# Changes to a nanobody against a META domain-containing protein

The target was a META domain-containing protein from Hydrogenimonas.

Target sequence: MLKMFLAGCVAILYFTGCAQQPKPVQHVVETVHIEGKRWQLMSFGNHAMVVPQNAWMLLHNERYEGFAGCNGLGGSYEKDGKTIHFAMDPHTMLACPDIKGENEFRKRLLEVDAYDFEDGMLVLKRNGEKSLLFMEFEK

Starting nanobody, numbered sequentially along the chain like the target: QVQLVESGGGLVQAGGSLRLSCAASGSISSDALMGWYRQAPGKQRELVAAINYYGNANYADSVKGRFTLSRDNAKNTVYLQMNSLKPEDTAVYYCNVISDRTYWGQGTQVTVSS

Structure prediction before any mutation:
């Protein structure tokens, strides 16, 4: 018997074990695409720190690029459903008035593990908590 | 607690203008995001525009070039200047503030007649 044995991970008195169901097919309901759009950082969620004035990113082909305020932003990302992880390329760190906000943006970007769309905004989350809130914009 | 007081809605002919205001009372953090959403009958509430503390504003595609959002940080007030109004702009307009949590105004009706 070659059926999946972990469906629902329910240990019932039935000794086939906890049958693991295949992950639900979720890609059919992905009607909003985060790639190919410019995302301006609007807020650090529930954190009492203002965002850098000129912070944004664009995601395309597992690469992202943008601006963290006064320094460039870029690297790679991996996305699987609503799970997302970012890695950052080496970059310059010019001194600028927004450097505290830039450092916070970079730190949070490397820590997020998921994204969602809430009230028309892209929300990057860490452990279920809002971390970075973006609104689409055109340059 | 934060309370939001919206004003400036009303009835206007297509092509006309309105200016919405939203004053936040109470204590809000300097990183608060302020914005406007709208909901037409039978539709989901949609984002119209949002503005951060530094005055960086972004707009939904349907209103770009016609609407302008500005913010007075000293008064914790945002203003939505709506120009070249169309019948499809008819909706209840809600102010919001995103800070420690999301706060919503009660809404103000905008009706654009053809």
């Amino acid at each position: 018997m070659l059926k999946m044995f972990l469906a629902g991970c329910v240990a019932i008195l039935y000794f086939t074990g906890c049958a693991q169901q295949p992950k639900p097919v979720q890609h059919v309901v992905e009607t909003v695409h985060i790639e190919g759009k410019r995302w301006q950082l609007m807020s650090f969620g529930n954190h009492a720190m203002v965002v850098p004035q000129n912070a944004w990113m664009l995601l395309h082909n597992e690469r992202y690029e943008g601006f963290a305020g006064c320094n460039g932003l870029g690297g790679s990302y991996e996305k699987d459903g609503k799970t997302i992880h970012f890695a950052m390329d080496p970059h310059t760190m010019l001194a600028c008035p927004d450097i505290k906000g830039e450092n916070e943006f970079r730190k949070r970007l490397l820590e997020v593990d998921a994204y969602d769309f809430e009230d028309g905004m892209l929300v990057l989350k860490r452990n279920g908590e809002k971390s970075l809130l973006f609104m689409e914009f055109e340059k | 607690q934060v309370q939001l007081v919206e004003s400036g809605g009303g009835l206007v002919q297509a092509g006309g203008s309105l200016r919405l205001s939203c004053a936040a009372s109470g204590s809000i953090s300097s990183d608060a995001l302020m914005g406007w959403y709208r909901q037409a009958p039978g539709k989901q509430r949609e984002l119209v525009a949002a503005i951060n503390y530094y005055g960086n504003a972004n707009y939904a595609d349907s209103v770009k070039g016609r609407f302008t959002l500005s913010r007075d940080n000293a008064k914790n007030t945002v203003y939505l200047q709506m120009n070249s109004l169309k019948p499809e702009d008819t909706a209840v307009y809600y102010c919001n503030v995103i800070s420690d949590r999301t706060y919503w105004g009660q809404g103000t009706q905008v009706t654009v007649s053809s």

All structures and outcomes here are a model's predictions, and none was measured in a laboratory.

Trial 1. D100Y, in CDR3, was expected to hurt. The binder's aspartate had only grazed N46, in a loop of the target, whereas the tyrosine packed against that residue. An aromatic ring offers more surface than a short acidic side chain, but the closer contact brought no benefit, and the contacts do not explain why. The starting design remained the parent sequence, the one on which the next change was made.

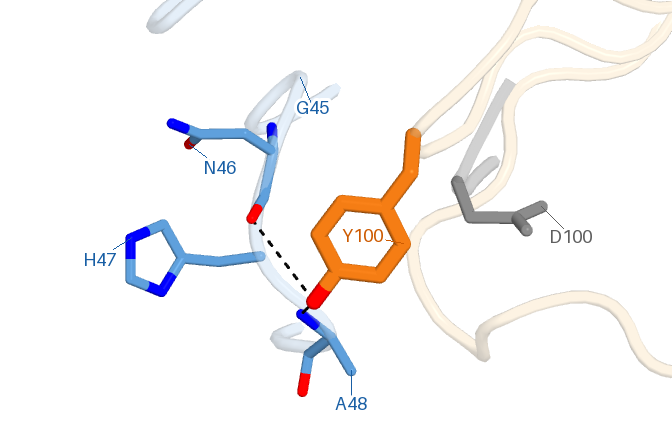
D100Y beside target residues G45, N46, H47 and A48, with the old side chain in gray, the new one in orange and the target's residues in blue. Here and below, any dashes link polar atoms that lie close in one sampled model; only those that persist from model to model count as bonds in the text.

Trial 2. Y54K, in CDR2, gave a predicted loss. The tyrosine had rested against the target's V50, V51 and Q53, and with lysine in its place the model found no pose it could be sure of. A broad ring can cover valine side chains and shield them from water. Lysine is narrow, flexible and charged at its tip, so it was probably a poor substitute on this partly nonpolar loop. Y54 was kept.

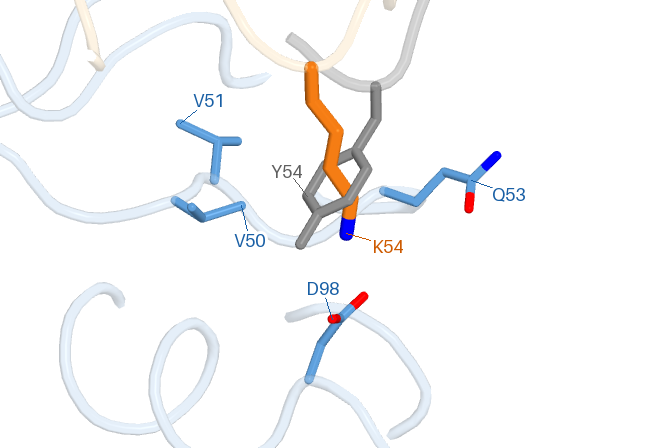
Y54K with the target's V50, V51, Q53 and D98.

Trial 3. D31K, in CDR1, was inferior to the parent sequence by the score. The aspartate had packed against the target's A48, M49 and V50. The lysine retained only a light touch on A48, and the binder shifted on the target. This change reversed the charge and lengthened the side chain at once, so either could have been responsible. That stretch of the target has no acidic side chain to pair with a lysine, which may have left the longer residue with little to gain there. The change was dropped.

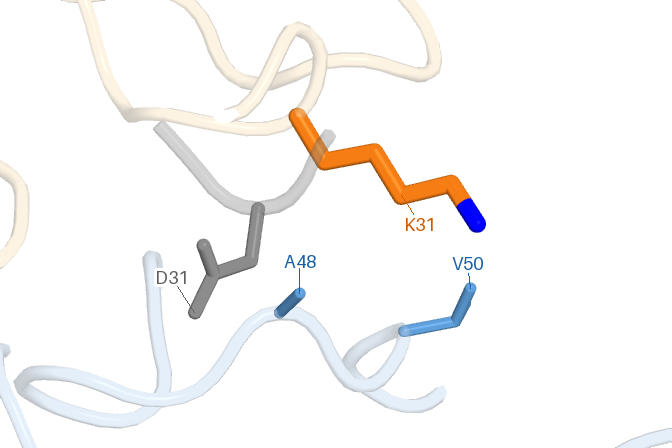
D31K near the target's A48 and V50, with the old binder laid onto the new pose.

Trial 4. Y59E, in CDR2, produced a large predicted gain. Tyrosine and glutamate each made only marginal contact with the target's M135, so the position itself showed no new interaction. Elsewhere, the binder's Y54 gained packing against the target's M49. Glutamate is well suited to facing water, and it may have favored a slightly different seating of CDR2, although the contacts hardly account for so large an effect. The Y59E variant became the parent sequence.

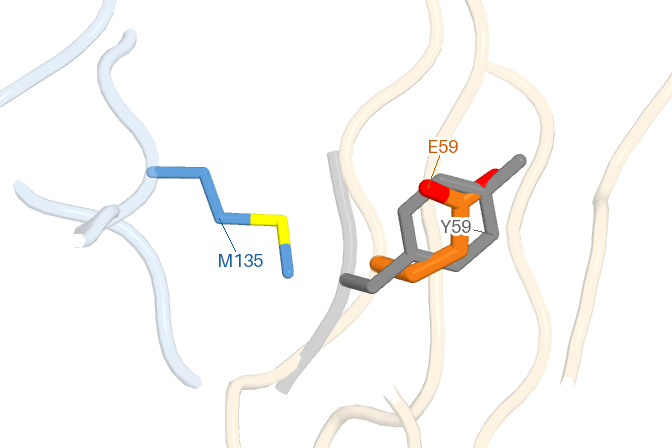
Y59E beside the target's M135, with the old binder laid onto the new pose.

Trial 5. I98S, in CDR3, was expected to hurt considerably. In the parent sequence, the isoleucine lay in loose contact with K130 and L133, in a strand region of the target. Serine held no consistent contact with the target, and the binder's N58 also lost its packing against the target's Q40. Even a lightly engaged isoleucine can shelter a neighboring leucine or support the shape of its own loop, and a small polar residue probably did neither as well. I98 stayed.

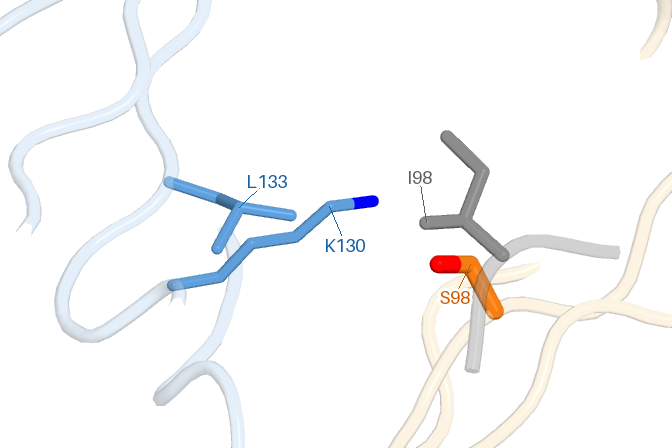
I98S with target residues K130 and L133.

Trial 6. I51L, in CDR2, led to a large predicted loss. Both residues just brushed the target's M42, yet the pose moved. The binder's D31 lost its backbone hydrogen bond to target S43 and its packing on A48, and the binder's N52 lost its hydrogen bond to the backbone of target M42. New contacts did not compensate: binder Y53 met target V50, binder Y54 met target Q53, and the backbone of binder I98 bonded to target H47. Isoleucine branches closer to the backbone than leucine does, so the likely role of I51 was to hold CDR2 in shape. The parent sequence was unchanged.

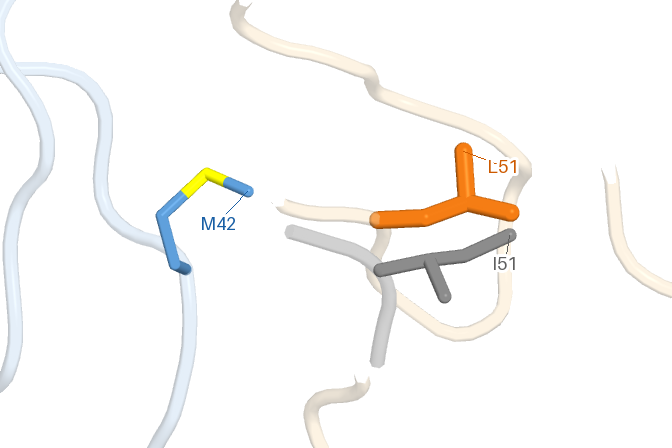
I51L next to the target's M42.

Trial 7. With Y54D, the design was inferior by the score. The tyrosine in the parent sequence packed against the target's M49 and V50, while the aspartate found no lasting contact and the binder adopted a different pose. Aspartate is short and costly to strip of water, making it a poor cover for methionine and valine. Since both a positive and a negative residue had now fared worse here, the loss of the ring was a more plausible cause than the sign of the charge. The tyrosine was retained.

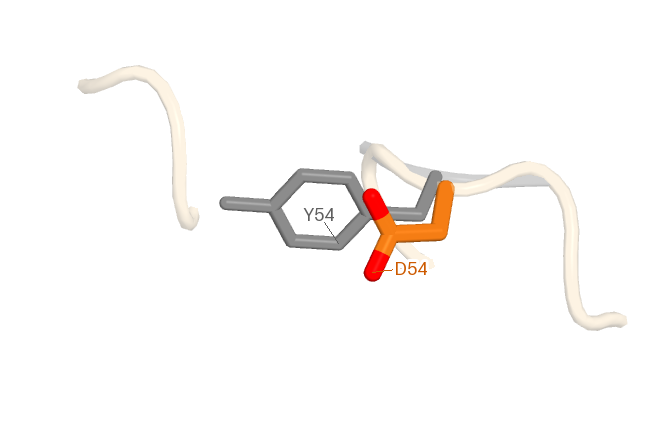
Y54D with the old binder laid onto the new pose and no target residue close enough to be drawn.

Trial 8. I98L came out as a predicted loss. Leucine packed against the target's L133, where isoleucine had only skimmed K130 and L133. The loss was smaller than with serine, which suggested that nonpolar bulk was useful at this position. The contacts do not show why leucine still trailed isoleucine, though branching next to the backbone may have suited CDR3 better. Isoleucine remained in the parent sequence.

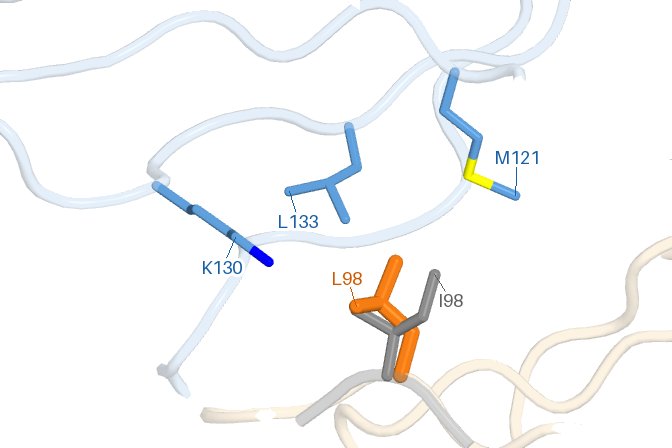
I98L among the target's M121, K130 and L133.

Trial 9. N58F, in CDR2, was expected to hurt badly. The asparagine had hydrogen-bonded to the target's Q40 and to the backbone of M135 and E136, while packing against Q40, M42 and M135. Phenylalanine kept only the packing on M135, and the pose shifted. The binder's L47 lost contact with target G120, its N52 lost the bond to the backbone of target M42, and its Y54 left target M49. Binder D31 picked up a hydrogen bond to the backbone of target M49 and packing on M49 and V50, but this was not enough. An asparagine amide can both donate and accept hydrogen bonds, a role that a phenyl ring cannot fill. The change was rejected.

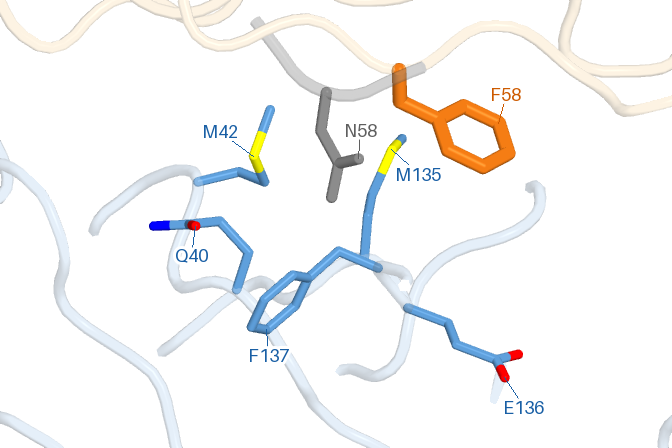
N58F with the target's Q40, M42, M135, E136 and F137.

Trial 10. S30E, in CDR1, was expected to help. Serine and glutamate both sat at the fringe of the interface, in slight contact with the target's A48. A charged side chain is easily accommodated where it can stay in water, but no new salt bridge or hydrogen bond appeared, and the contacts leave the gain unexplained. The change was carried forward, so the parent sequence now held S30E/Y59E.

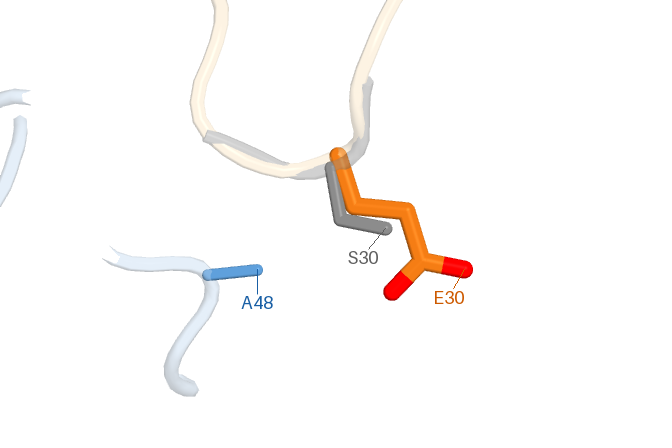
S30E near the target's A48.

Trial 11. I51W was far inferior by the score. The isoleucine had only a glancing contact with the target's M42, and the tryptophan variant could not be placed on the target with confidence. This position commonly points into the body of a nanobody, where a large double ring would be hard to fit. Together with the leucine result, this suggested that the exact shape of I51 mattered for supporting CDR2. The isoleucine was kept.

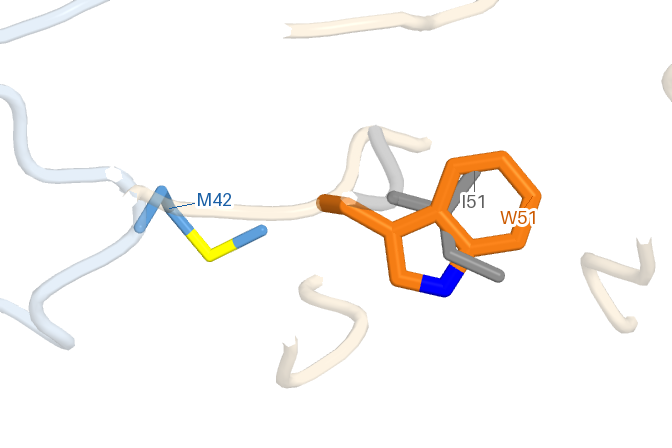
I51W beside the target's M42, with the variant laid onto the earlier design's pose.

Trial 12. For S99D, in CDR3, the outcome was a large predicted loss. The serine had lightly touched the target's N46 and K130. The aspartate formed a hydrogen bond through its backbone to target H47, but no salt bridge to K130, and the binder moved. Binder Y54 gained packing on target Q53, and binder N58 on target F137. Meanwhile, binder D31 lost its packing on target N46, and binder N52 and Y54 lost their bonds to the backbone of target M42 and M49, respectively. The new contacts apparently were worth less than those they displaced. S99 stayed in place.

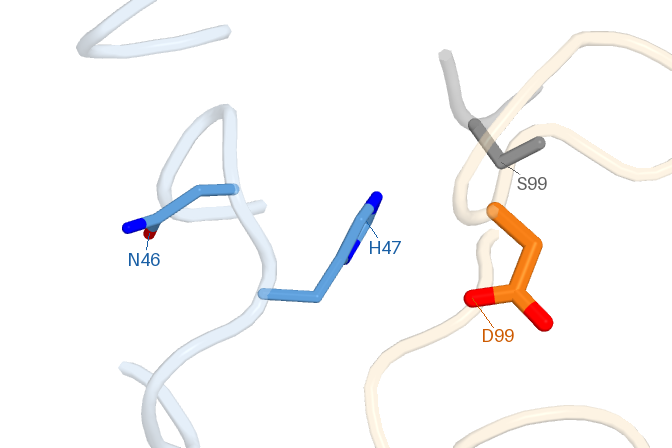
S99D with target residues N46 and H47.

Trial 13. N58V was expected to hurt a great deal. Valine still packed against the target's M42 and M135, but it lost the asparagine's hydrogen bonds to Q40 and to the backbone of M135 and E136. In the shifted pose, binder A50 packed on target M135 and binder Y54 on target Q53. However, Y54 lost both its bond and its packing to target M49, and binder D31 came away from target N46. Valine is close to asparagine in size, so its similar showing to phenylalanine pointed to the missing amide more than to bulk. The parent sequence kept N58.

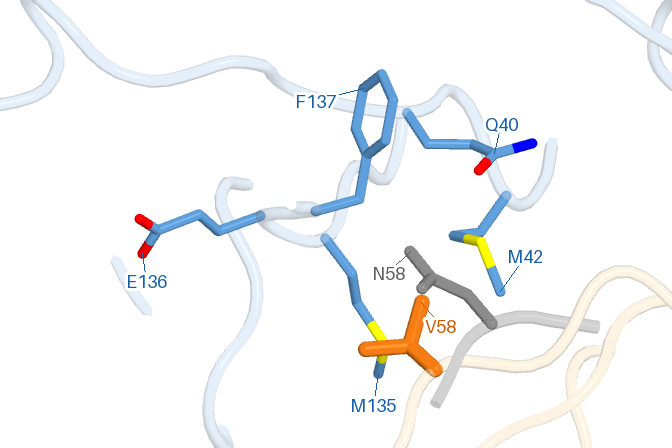
N58V with the target's Q40, M42, M135, E136 and F137.

Trial 14. E59L brought a large predicted loss. Like glutamate, leucine made only faint contact with the target's M135. The differences lay elsewhere: binder D31 lost its packing on target N46, and binder Y54 lost its packing and hydrogen bond to target M49. This echoed trial 4, where the contact between Y54 and M49 had arrived with the glutamate. The acidic residue had now outperformed both an aromatic and an aliphatic one, probably through an indirect effect on how the loops sat. E59 was retained.

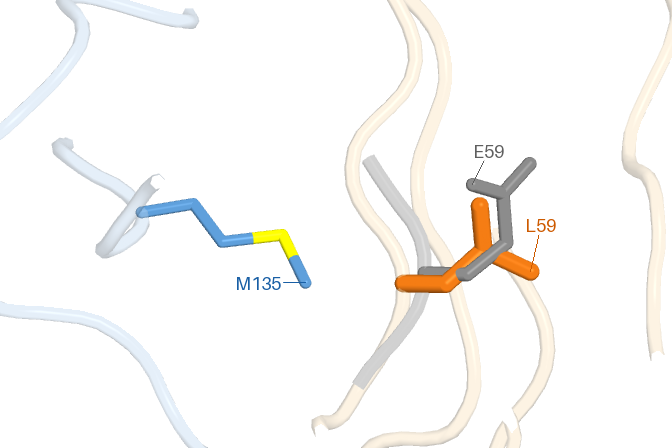
E59L beside the target's M135, with the old binder laid onto the new pose.

Trial 15. D31S was superior to the parent sequence by the score. The aspartate had made a backbone hydrogen bond to the target's S43 and packed against N46, H47 and A48. Serine kept the packing on all three and, in place of the bond to S43, made one to the backbone of N46. Its hydroxyl can donate a hydrogen bond, which a charged aspartate side chain cannot, and it is easier to bury. With lysine having done worse than aspartate, a small neutral polar residue seemed the best fit for this loop. The parent sequence became S30E/D31S/Y59E.

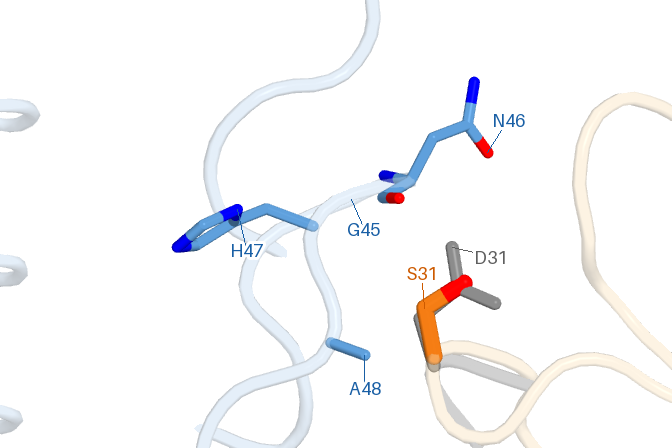
D31S against the target's G45, N46, H47 and A48.

Trial 16. A50T, in CDR2, was far inferior by the score. The alanine had sat just within reach of the target's M42 and M135. The threonine instead hydrogen-bonded to the backbone of target A48, with the binder in a different pose. A larger, branched, polar side chain may not have fitted beside the two methionines, so the new bond probably reflected a displaced binder. The change was not kept.

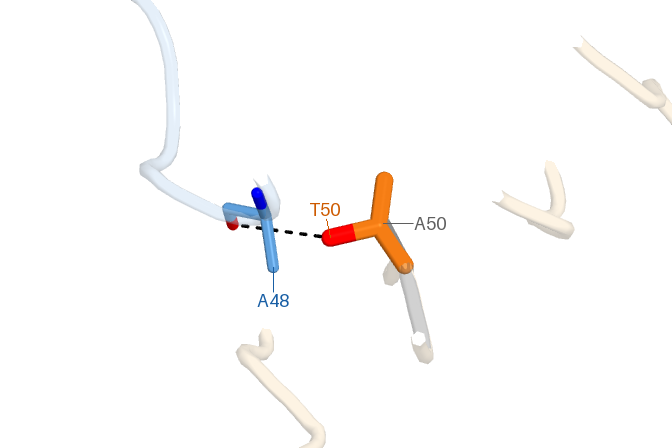
A50T with the target's A48, with the old binder laid onto the new pose.

The best design overall was S30E/D31S/Y59E. It was far superior to the starting nanobody by the score, and its interface was predicted with confidence.

Final sequence: QVQLVESGGGLVQAGGSLRLSCAASGSISESALMGWYRQAPGKQRELVAAINYYGNANEADSVKGRFTLSRDNAKNTVYLQMNSLKPEDTAVYYCNVISDRTYWGQGTQVTVSS

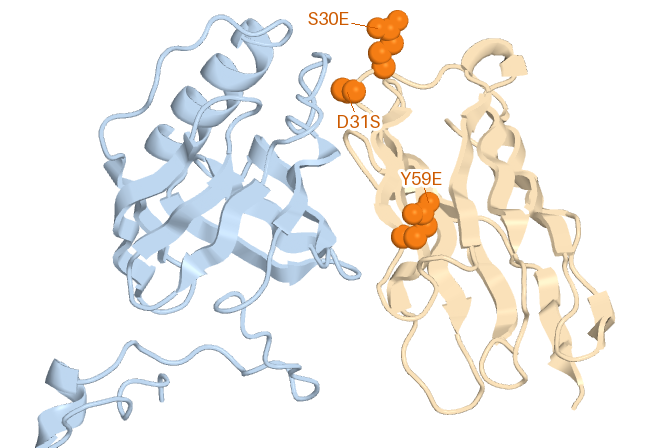
The whole final complex, with the target in pale blue, the binder in pale orange and the side chains that differ from the start as orange spheres.

Against this target, the predictions favored a binder that combined hydrogen bonds to the target's backbone with packing on its methionines. Binder position 58 needed the asparagine amide to engage the target's Q40 and the backbone of M135 and E136. Position 54 did best with tyrosine against target M49 and V50, and position 31 with a small, neutral serine against target N46, H47 and A48. Other binder residues contributed but were never varied: N52 bonded to the backbone of target M42, L33 packed on target M42, S43 and L133, and framework Y37 and L47 met target D119 and G120/M135, respectively. The binder's D61 lay near the like charges of target E136 and E138, an untested possible weakness.

Around these contacts, the predictions favored glutamate at binder positions 30 and 59, isoleucine at 51 and 98, and retaining A50, S99 and D100. They disfavored nonpolar replacements at 58 or 59, charged ones at 54, lysine at 31, and added bulk at 50 or 51. New contacts that came with a displaced binder consistently failed to pay off, so the model preferred changes that preserved the existing hold on the target's strands and its N46 to V50 loop.